The target is a bacterial HTH crp-type domain-containing protein.

Target sequence: MIQLIEQVTFQKLDQRLAAILLRRGPALHTTHQQLADELGSVREVISRLLNDFKEQGAVAVERGKIFVLKETILQQIAQTEGDFSH

Starting nanobody, numbered sequentially along the chain: QVQLVESGGGLVQPGGSLRLSCAASRSISSFDLMGWYRQAPGKERESVASHDSDGTIIYADSVKGRFTISRDNAKNTVYLQMNSLKPEDTAVYYCTTKRWSEPSASWGQGTQVTVSS

Predicted starting complex, target first:
């Protein structure tokens, strides 16, 4: 149960986080804790999602700031509904 | 609202140099972020260089060591010096500025850079 709840939360949460980054880009002056509070999550979960976005090349994470590097990657994440026709 | 006008683009051979300028309609010393983005036809928009008021500078890995972002507050102008240009640098280059107190950034209209033999 806990693991299933976390999986559902992560899927919705990564979409919502990507949407915030796109809306407030090209850079945000914010902390991982502030994003967690806004998204109804905890800091460690937000940090993990941001690291995943960083590994995909979508963002750079700096002290108190997040830089949007590639908007298309975040747009795909925010939409969730993958387009498997390509 | 600040207006940004890019200039200095053009056609250049591989290995050449260009300096892009971004003229702002208001003092650039009041902005927390100045940056350059680029978009090639049919490709994703990507960050090129960002410089914030804390002195943090971020370059895309593909341009590190070749491009330099700078500014001249007296002229209200941000520059991008582009050296050792490659065909892969071909794109429309956009200037952007932001204040952390505001939710949205301002963007210029873009200037074309074409690197081709």
């Amino acid at each position: 149960m806990i693991q299933l709840i976390e999986q559902v939360t992560f899927q919705k949460l990564d979409q919502r986080l990507a949407a915030i980054l796109l809306r407030r880009g090209p850079a945000l002056h914010t902390t991982h804790q502030q994003l967690a509070d806004e998204l109804g999550s905890v800091r460690e979960v937000i940090s993990r999602l941001l690291n995943d976005f960083k590994e995909q090349g979508a963002v750079a994470v700096e002290r108190g700031k997040i830089f949007v590097l590639k908007e298309t990657i975040l747009q795909q994440i925010a939409q969730t509904e993958g387009d498997f026709s390509h | 609202q600040v207006q940004l006008v890019e200039s200095g683009g053009g056609l250049v051979q591989p290995g050449g140099s260009l300096r892009l300028s971004c003229a702002a309609s208001r003092s650039i010393s009041s902005f927390d972020l100045m940056g350059w983005y680029r978009q090639a036809p049919g490709k994703e928009r990507e960050s090129v260089a960002s410089h914030d008021s804390d002195g943090t500078i971020i370059y895309a890995d593909s341009v590190k060591g070749r491009f330099t972002i700078s500014r001249d507050n007296a002229k209200n102008t941000v520059y991008l010096q582009m050296n050792s240009l490659k065909p892969e640098d071909t794109a429309v280059y956009y200037c952007t500025t932001k204040r952390w107190s505001e939710p949205s950034a301002s963007w210029g209209q873009g200037t074309q850079v074409t690197v081709s033999s």

Every structure and binding effect described here is a computational prediction, not a measurement.

## Variant 1: positions 50, 52, 54 and 100

The starting nanobody, the first parent, receives Ser50 to Tyr, Asp52 to Glu, Asp54 to Arg and Trp100 to Thr. In CDR2, Ser50 touches target Phe67 and both aspartates form salt bridges with target Lys65. In CDR3, Trp100 lies against target Ala27, Leu28, His29 and Lys65.

The computed result is much weaker binding, and the parent stays. No reliable pose emerges. Placing a positive charge near the lysine and removing a broad ring are both plausible causes, but their effects cannot be separated.

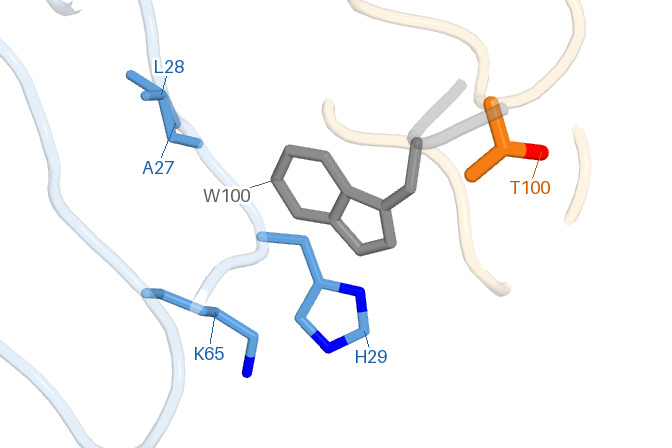
Trp100 to Thr, overlaid on the parent's pose near target Ala27, Leu28, His29 and Lys65, with the old side chain gray, the new one orange and target residues blue. Dashes in these pictures mark polar contacts in a single prediction; the description keeps to bonds found in a majority of the models.

## Variant 2: position 54

Asp54 to Thr removes one of the two charges paired with target Lys65.

It would seem that predicted affinity stays about where it was, so Asp54 is retained. The threonine hydrogen-bonds to the same lysine. A neutral polar partner may be enough here while Asp52 still supplies a negative charge.

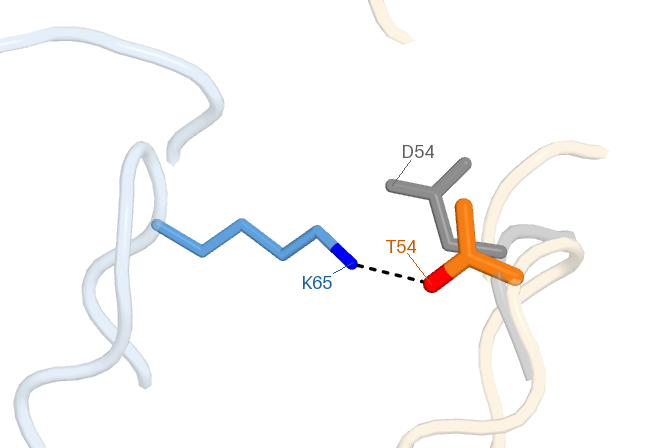
Asp54 to Thr beside target Lys65.

## Variant 3: positions 50, 54, 56 and 58

This variant combines Ser50 to Ile, Asp54 to Ala, Thr56 to Val and Ile58 to Pro. Ser50, Thr56 and Ile58 all touch target Phe67, Ile58 also reaches Glu62, and Asp54 pairs with Lys65.

The modelled binder holds the target far less firmly, and the set is dropped. Ile50 still meets Phe67, and binder Ser47 gains a hydrogen bond to the backbone of target Leu69, but the other three new residues make no lasting contact. Proline, which lacks a backbone NH, may also disturb the strand it sits in.

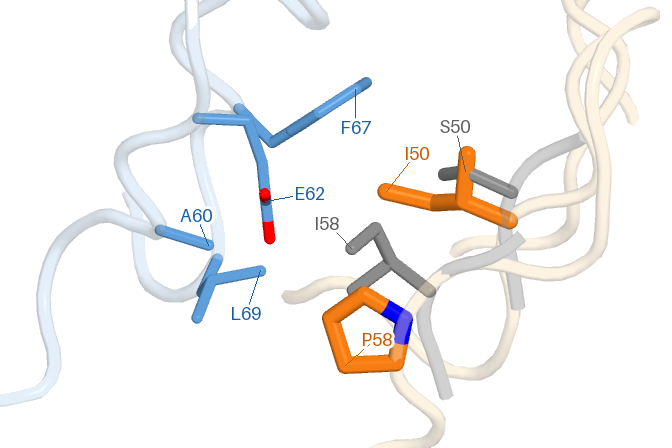
Ile58 to Pro and Ser50 to Ile, with target Ala60, Glu62, Phe67 and Leu69.

## Variant 4: position 33

Leu33 to Phe enlarges a CDR1 side chain that touches only target Ala27.

The prediction is tighter binding, and this variant becomes the parent. Phe33 contacts target Pro26, Ala27 and Phe67. Binder Ser50 loses touch with Phe67, and Ile58 with Glu62, but a flat ring spanning nonpolar groups from two stretches of the target chain probably more than compensates.

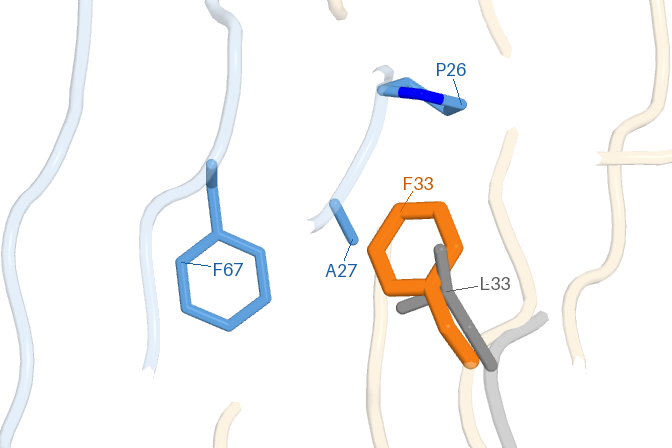
Leu33 to Phe among target Pro26, Ala27 and Phe67.

## Variant 5: position 33

Phe33 to Met exchanges the ring lying against target Pro26, Ala27 and Phe67 for a flexible nonpolar chain.

Affinity appears lower in the model, so Phe33 stays. Methionine reaches only Ala27, and binder Ser50 returns to Phe67, much as with leucine. The position seems to reward the ring's shape beyond hydrophobicity alone.

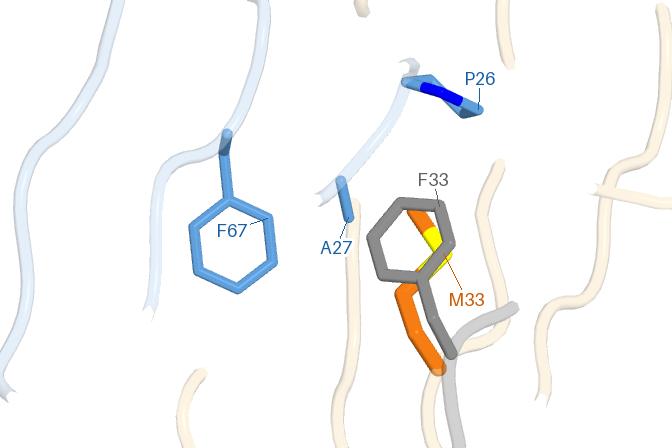
Phe33 to Met, with target Pro26, Ala27 and Phe67.

## Variant 6: positions 31, 33, 99 and 102

The substitutions are Phe31 to Ser, Phe33 to Tyr, Arg99 to Pro and Glu102 to Ala. Of the old residues, only Phe33 steadily touches the target, at Pro26, Ala27 and Phe67.

This binder is expected to grip much less firmly and is set aside. Tyr33 keeps all three contacts, while binder Asp52 and Ile58 gain target Phe67 and Ala60, respectively. In the framework, Glu44 leaves target Gln75 and Arg45 loses its backbone hydrogen bond with target Glu71. These shifts do not readily explain so large a drop; altered loop shapes or a poorly accommodated hydroxyl could contribute.

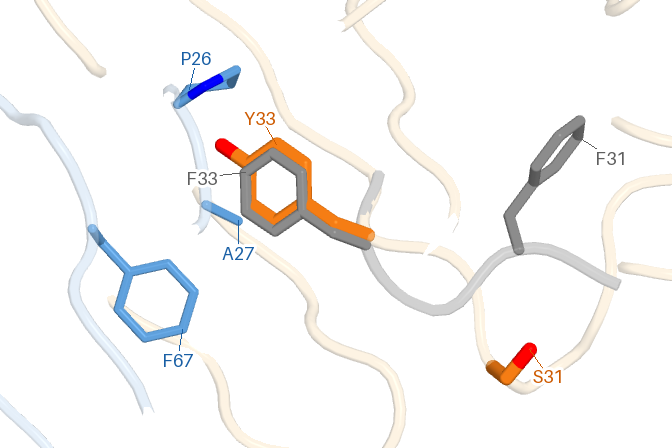
Phe33 to Tyr and Phe31 to Ser, with target Pro26, Ala27 and Phe67.

## Variant 7: position 98

Lys98 to Tyr replaces a CDR3 residue that hydrogen-bonds to the backbone of target Arg24 and Ala27.

Binding is computed to be far weaker, and Lys98 is kept. The model finds no dependable placement on the target. Lysine's flexible chain ends in an amine that can serve several carbonyl oxygens at once, an arrangement a rigid phenol probably cannot reproduce.

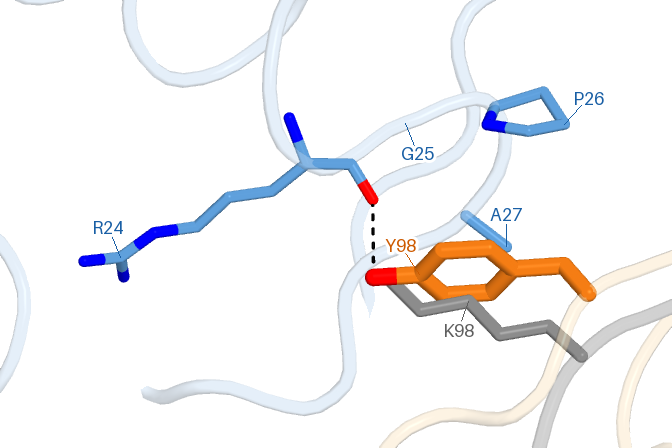
Lys98 to Tyr near target Arg24, Gly25, Pro26 and Ala27.

## Variant 8: position 100

Trp100 to Phe shrinks the aromatic side chain that, in this parent, rests on target Ala27 and His29.

The substitution seems to leave predicted affinity much lower and is not adopted. Phe100 touches Leu28 and His29 instead. Binder Glu44 moves away from target Glu71 and Gln75, and the backbone bond between binder Arg45 and Glu71 disappears. Tryptophan's particular shape may help seat the whole nanobody, so that even another aromatic is a poor substitute.

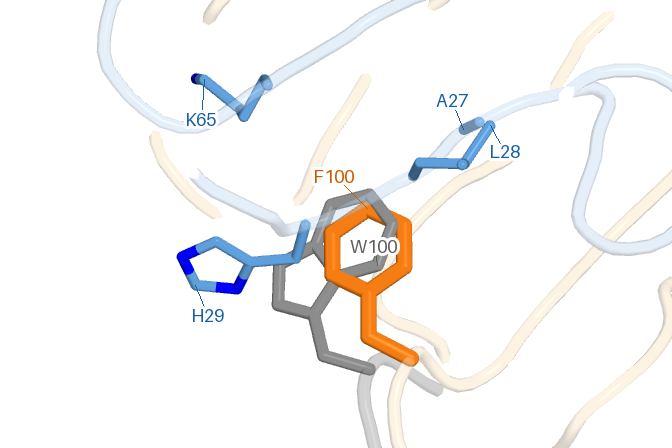
Trp100 to Phe, with target Ala27, Leu28, His29 and Lys65.

## Variant 9: positions 33, 54, 56 and 98

Phe33 to Trp, Asp54 to Arg, Thr56 to Ser and Lys98 to Leu come together. Phe33 covers target Pro26, Ala27 and Phe67, Asp54 pairs with Lys65, Thr56 grazes that lysine, and Lys98 bonds to the backbone of Arg24 and Ala27.

The predicted hold is far looser, and the parent stands. The complex has no well-defined pose. Leucine cannot make the lysine's hydrogen bonds, and arginine may repel Lys65, so this says little about tryptophan at position 33.

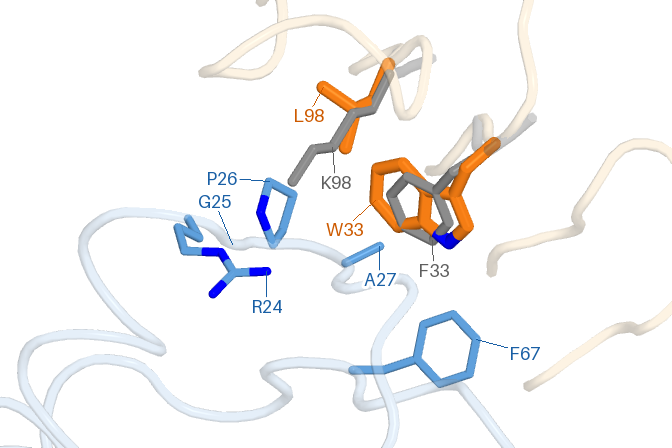
Phe33 to Trp and Lys98 to Leu, with target Arg24 through Ala27 and Phe67.

## Variant 10: position 56

Thr56 to Ile changes a CDR2 residue that now only brushes target Lys65.

The calculation gives tighter binding, making this the new parent. Ile56 lies against target Glu62 and Phe67. Isoleucine keeps threonine's branching but is longer and wholly nonpolar, which likely lets it cover the phenyl ring and the carbon portion of the glutamate.

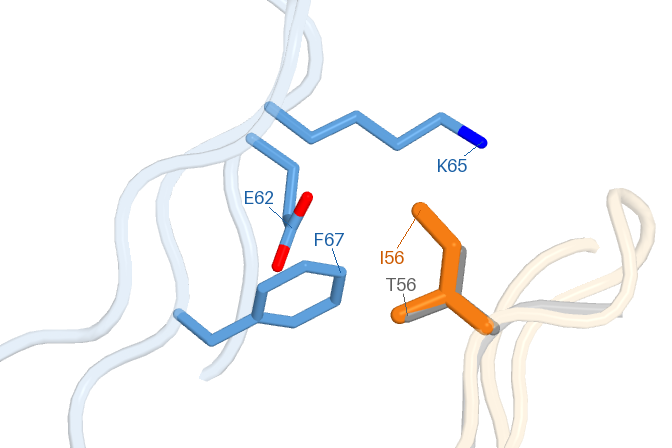
Thr56 to Ile beside target Glu62, Lys65 and Phe67.

## Variant 11: positions 54, 56, 96 and 100

This set comprises Asp54 to Tyr, Ile56 to Ser, Thr96 to Gly and Trp100 to Gln. Asp54 pairs with target Lys65, Ile56 meets Glu62 and Phe67, Thr96 skims Pro26, and Trp100 spans Ala27, Leu28, His29 and Lys65.

Modelled affinity looks much lower, and none of the set is kept. No trustworthy pose is found. Giving up a salt bridge and two nonpolar contact patches together probably leaves too little to position the binder.

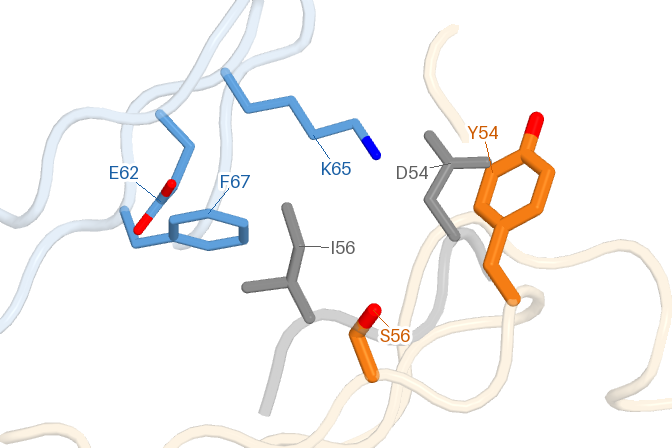
Ile56 to Ser and Asp54 to Tyr, overlaid on the parent's pose near target Glu62, Lys65 and Phe67.

## Variant 12: position 103

Pro103 to Thr alters a CDR3 residue in only glancing contact with target Arg23 and Arg24.

The binder is predicted to hold about as firmly as before, and the parent is unchanged. Threonine makes the same faint contacts, suggesting that this peripheral position does not depend on proline's rigidity.

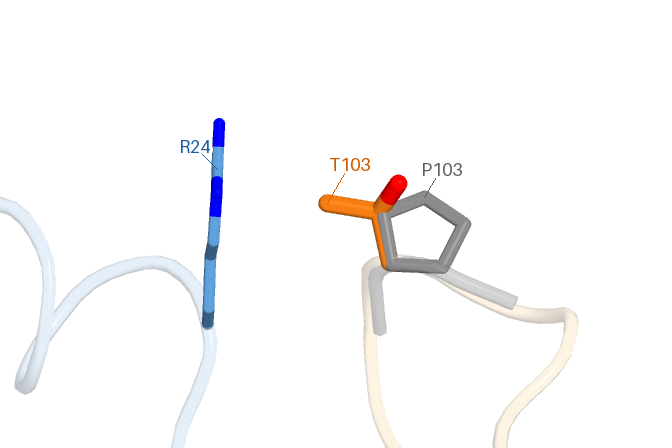
Pro103 to Thr near target Arg24.

## Variant 13: positions 28, 34, 103 and 105

The binder receives Ile28 to Leu, Met34 to Thr, Pro103 to Gln and Ala105 to Gly. The first two have no stable target contact, Pro103 grazes target Arg23 and Arg24, and Ala105 rests on Pro26.

Computed binding is tighter, and all four substitutions pass into the new parent. Gly105 forms a backbone-to-backbone hydrogen bond with target Gly25, while the other three remain marginal or out of contact. Binder Thr96 now settles against target Pro26, and Asp52 against Phe67. Losing the methyl group may let CDR3 approach more closely, although glycine's contribution is not isolated here.

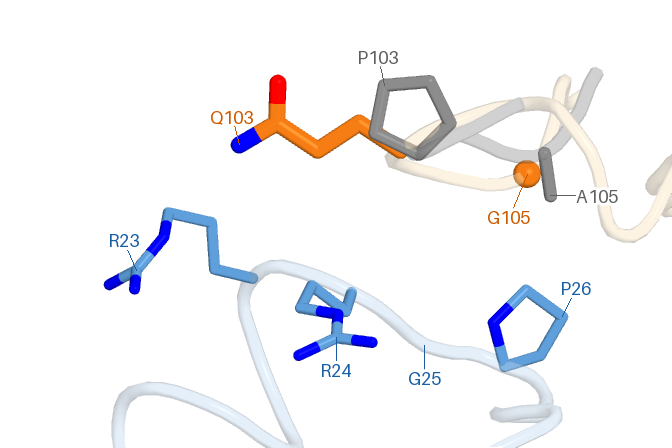
Ala105 to Gly and Pro103 to Gln, with target Arg23, Arg24, Gly25 and Pro26.

## Variant 14: positions 54, 56, 100 and 103

The changes are Asp54 to Gln, Ile56 to His, Trp100 to Gln and Gln103 to Tyr. Asp54 pairs with target Lys65, Ile56 covers Glu62 and Phe67, Trp100 contacts Ala27 through His29 and Lys65, and Gln103 brushes Arg23 and Arg24.

Predicted affinity falls steeply, so the parent remains. The binder's placement becomes uncertain. Polar replacements at positions 56 and 100 are likely contributors, since both had supplied nonpolar packing.

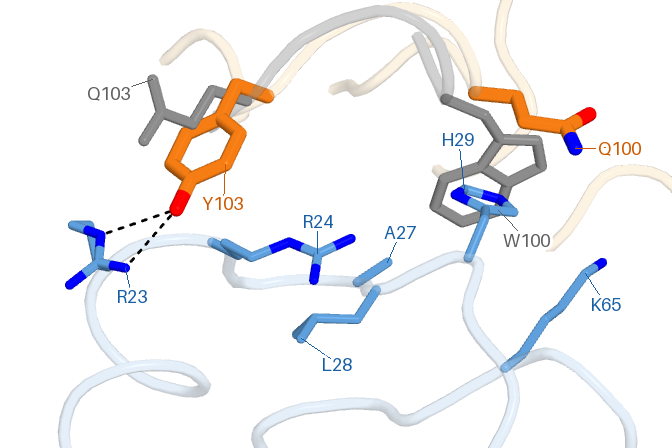
Trp100 to Gln and Gln103 to Tyr, with target Arg23, Arg24, Ala27, Leu28, His29 and Lys65.

## Variant 15: position 52

Asp52 to Ser neutralizes a residue that forms a salt bridge with target Lys65 and touches Phe67.

The modelled grip is less firm, and Asp52 is retained. Serine preserves the Phe67 contact but no longer engages the lysine. The two aspartates therefore seem unequal: position 54 tolerated a neutral threonine, whereas the charge at position 52 appears to matter.

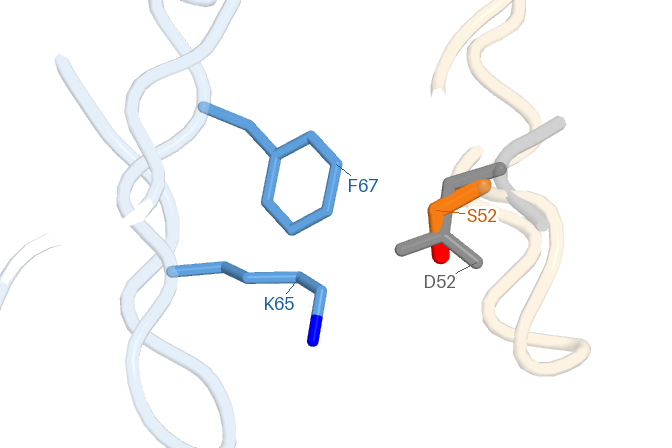
Asp52 to Ser beside target Lys65 and Phe67.

## Variant 16: position 100

Trp100 to Asn puts a small amide in place of the ring contacting target Ala27, Leu28, His29 and Lys65.

The prediction is weaker binding, so Trp100 stays. Asparagine reaches only His29. Binder Asp54 gains packing against Lys65, but Tyr37 loses its hydrogen bond to the backbone of target Pro26. Reduced coverage is the likely cost, though size is not the whole story, since phenylalanine caused a larger drop in an earlier parent.

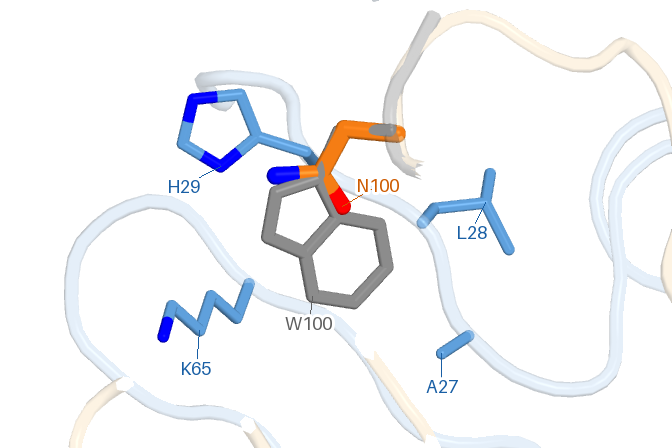
Trp100 to Asn, with target Ala27, Leu28, His29 and Lys65.

## Variant 17: positions 33, 58, 98 and 104

This variant carries Phe33 to Leu, Ile58 to Gly, Lys98 to Leu and Ser104 to Asp. Phe33 contacts target Pro26, Ala27 and Phe67, Ile58 also meets Phe67, Lys98 bonds to the backbone of Arg24 and Ala27, and Ser104 skims Arg23 through Gly25.

Affinity comes out much lower in the model, and the variant is discarded. It has no convincing pose. Reversing the Phe33 gain, thinning the cover on Phe67 and removing the lysine's amine could each contribute.

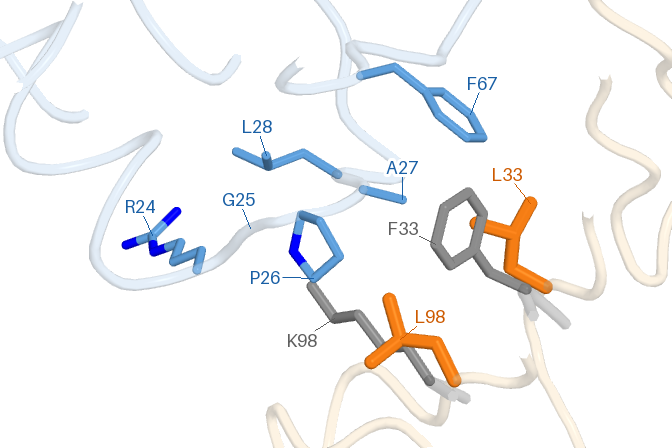
Lys98 to Leu and Phe33 to Leu, with target Arg24 through Leu28 and Phe67.

## Variant 18: positions 52, 54, 104 and 105

Asp52 to Asn and Asp54 to Glu accompany Ser104 to Phe and Gly105 to Leu. Both aspartates pair with target Lys65, and Asp52 also touches Phe67. Ser104 grazes Arg23 through Gly25, and Gly105 shares a backbone hydrogen bond with Gly25.

The binder is expected to hold far less firmly, leaving the parent in place. No clear binding arrangement emerges. Position 52 loses its charge, and two bulky side chains may crowd the spot where the backbones meet.

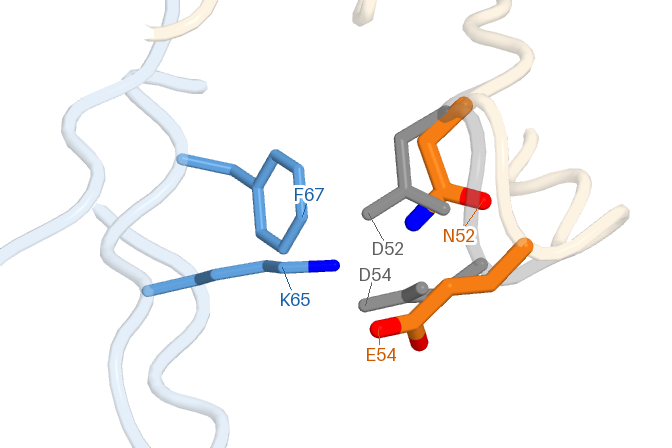
Asp52 to Asn and Asp54 to Glu, overlaid on the parent's pose near target Lys65 and Phe67.

## Variant 19: position 105

Gly105 to Thr adds a branched side chain where the binder's backbone hydrogen-bonds to that of target Gly25.

Computed binding is much weaker, and Gly105 is kept. Threonine bonds to the Gly25 backbone and touches Pro26, but the direct backbone pairing is gone. Binder Tyr37 loses its hydrogen bond to Pro26, Thr96 loses contact with that proline, and Asp52 leaves Phe67. The added bulk probably props the surfaces apart.

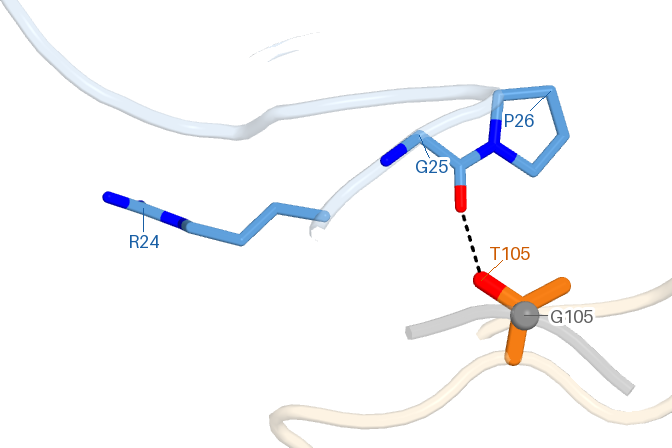
Gly105 to Thr near target Arg24, Gly25 and Pro26.

## What the predictions favor

The best design is variant 13, with a confidently modelled interface and predicted binding far stronger than at the start. It carries Leu33 to Phe, Thr56 to Ile, and the jointly introduced Ile28 to Leu, Met34 to Thr, Pro103 to Gln and Ala105 to Gly.

Final sequence: QVQLVESGGGLVQPGGSLRLSCAASRSLSSFDFTGWYRQAPGKERESVASHDSDGIIIYADSVKGRFTISRDNAKNTVYLQMNSLKPEDTAVYYCTTKRWSEQSGSWGQGTQVTVSS

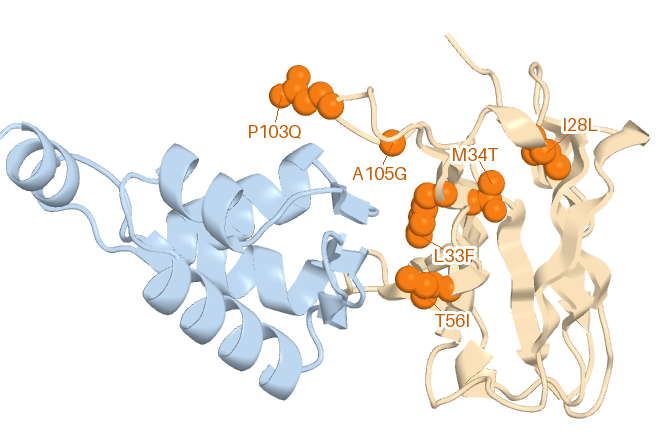
The final complex, with the target pale blue, the binder pale orange and side chains that differ from the start shown as orange spheres.

The predictions favor nonpolar cover over target Pro26, Ala27 and Phe67. Binder Phe33 spans all three, and Ile56 and Ile58 add packing on Phe67. The neighboring target strand, Ala27 through His29, is best served by the broad ring of Trp100.

Along the target's backbone from Arg24 to Ala27, the models prefer the hydrogen-bonding amine of binder Lys98 and the close approach that Gly105 allows. Target Lys65 calls for a negative charge at binder position 52, while position 54 accepts either aspartate or threonine. Position 103 appears permissive.

The binder's framework also carries part of the interface, although no variant substitutes these residues. Tyr37 bonds to the backbone of target Pro26 and Val68, Trp107 rests on Pro26, Ser47 pairs with the Leu69 backbone, and Arg45 forms a salt bridge with Glu71.

The predictions argue against leucine or methionine at binder position 33, neutralizing Asp52, replacing Lys98, shrinking Trp100 and adding bulk at position 105. Arginine at position 54, facing target Lys65, is also suspect, though it appears only alongside other substitutions.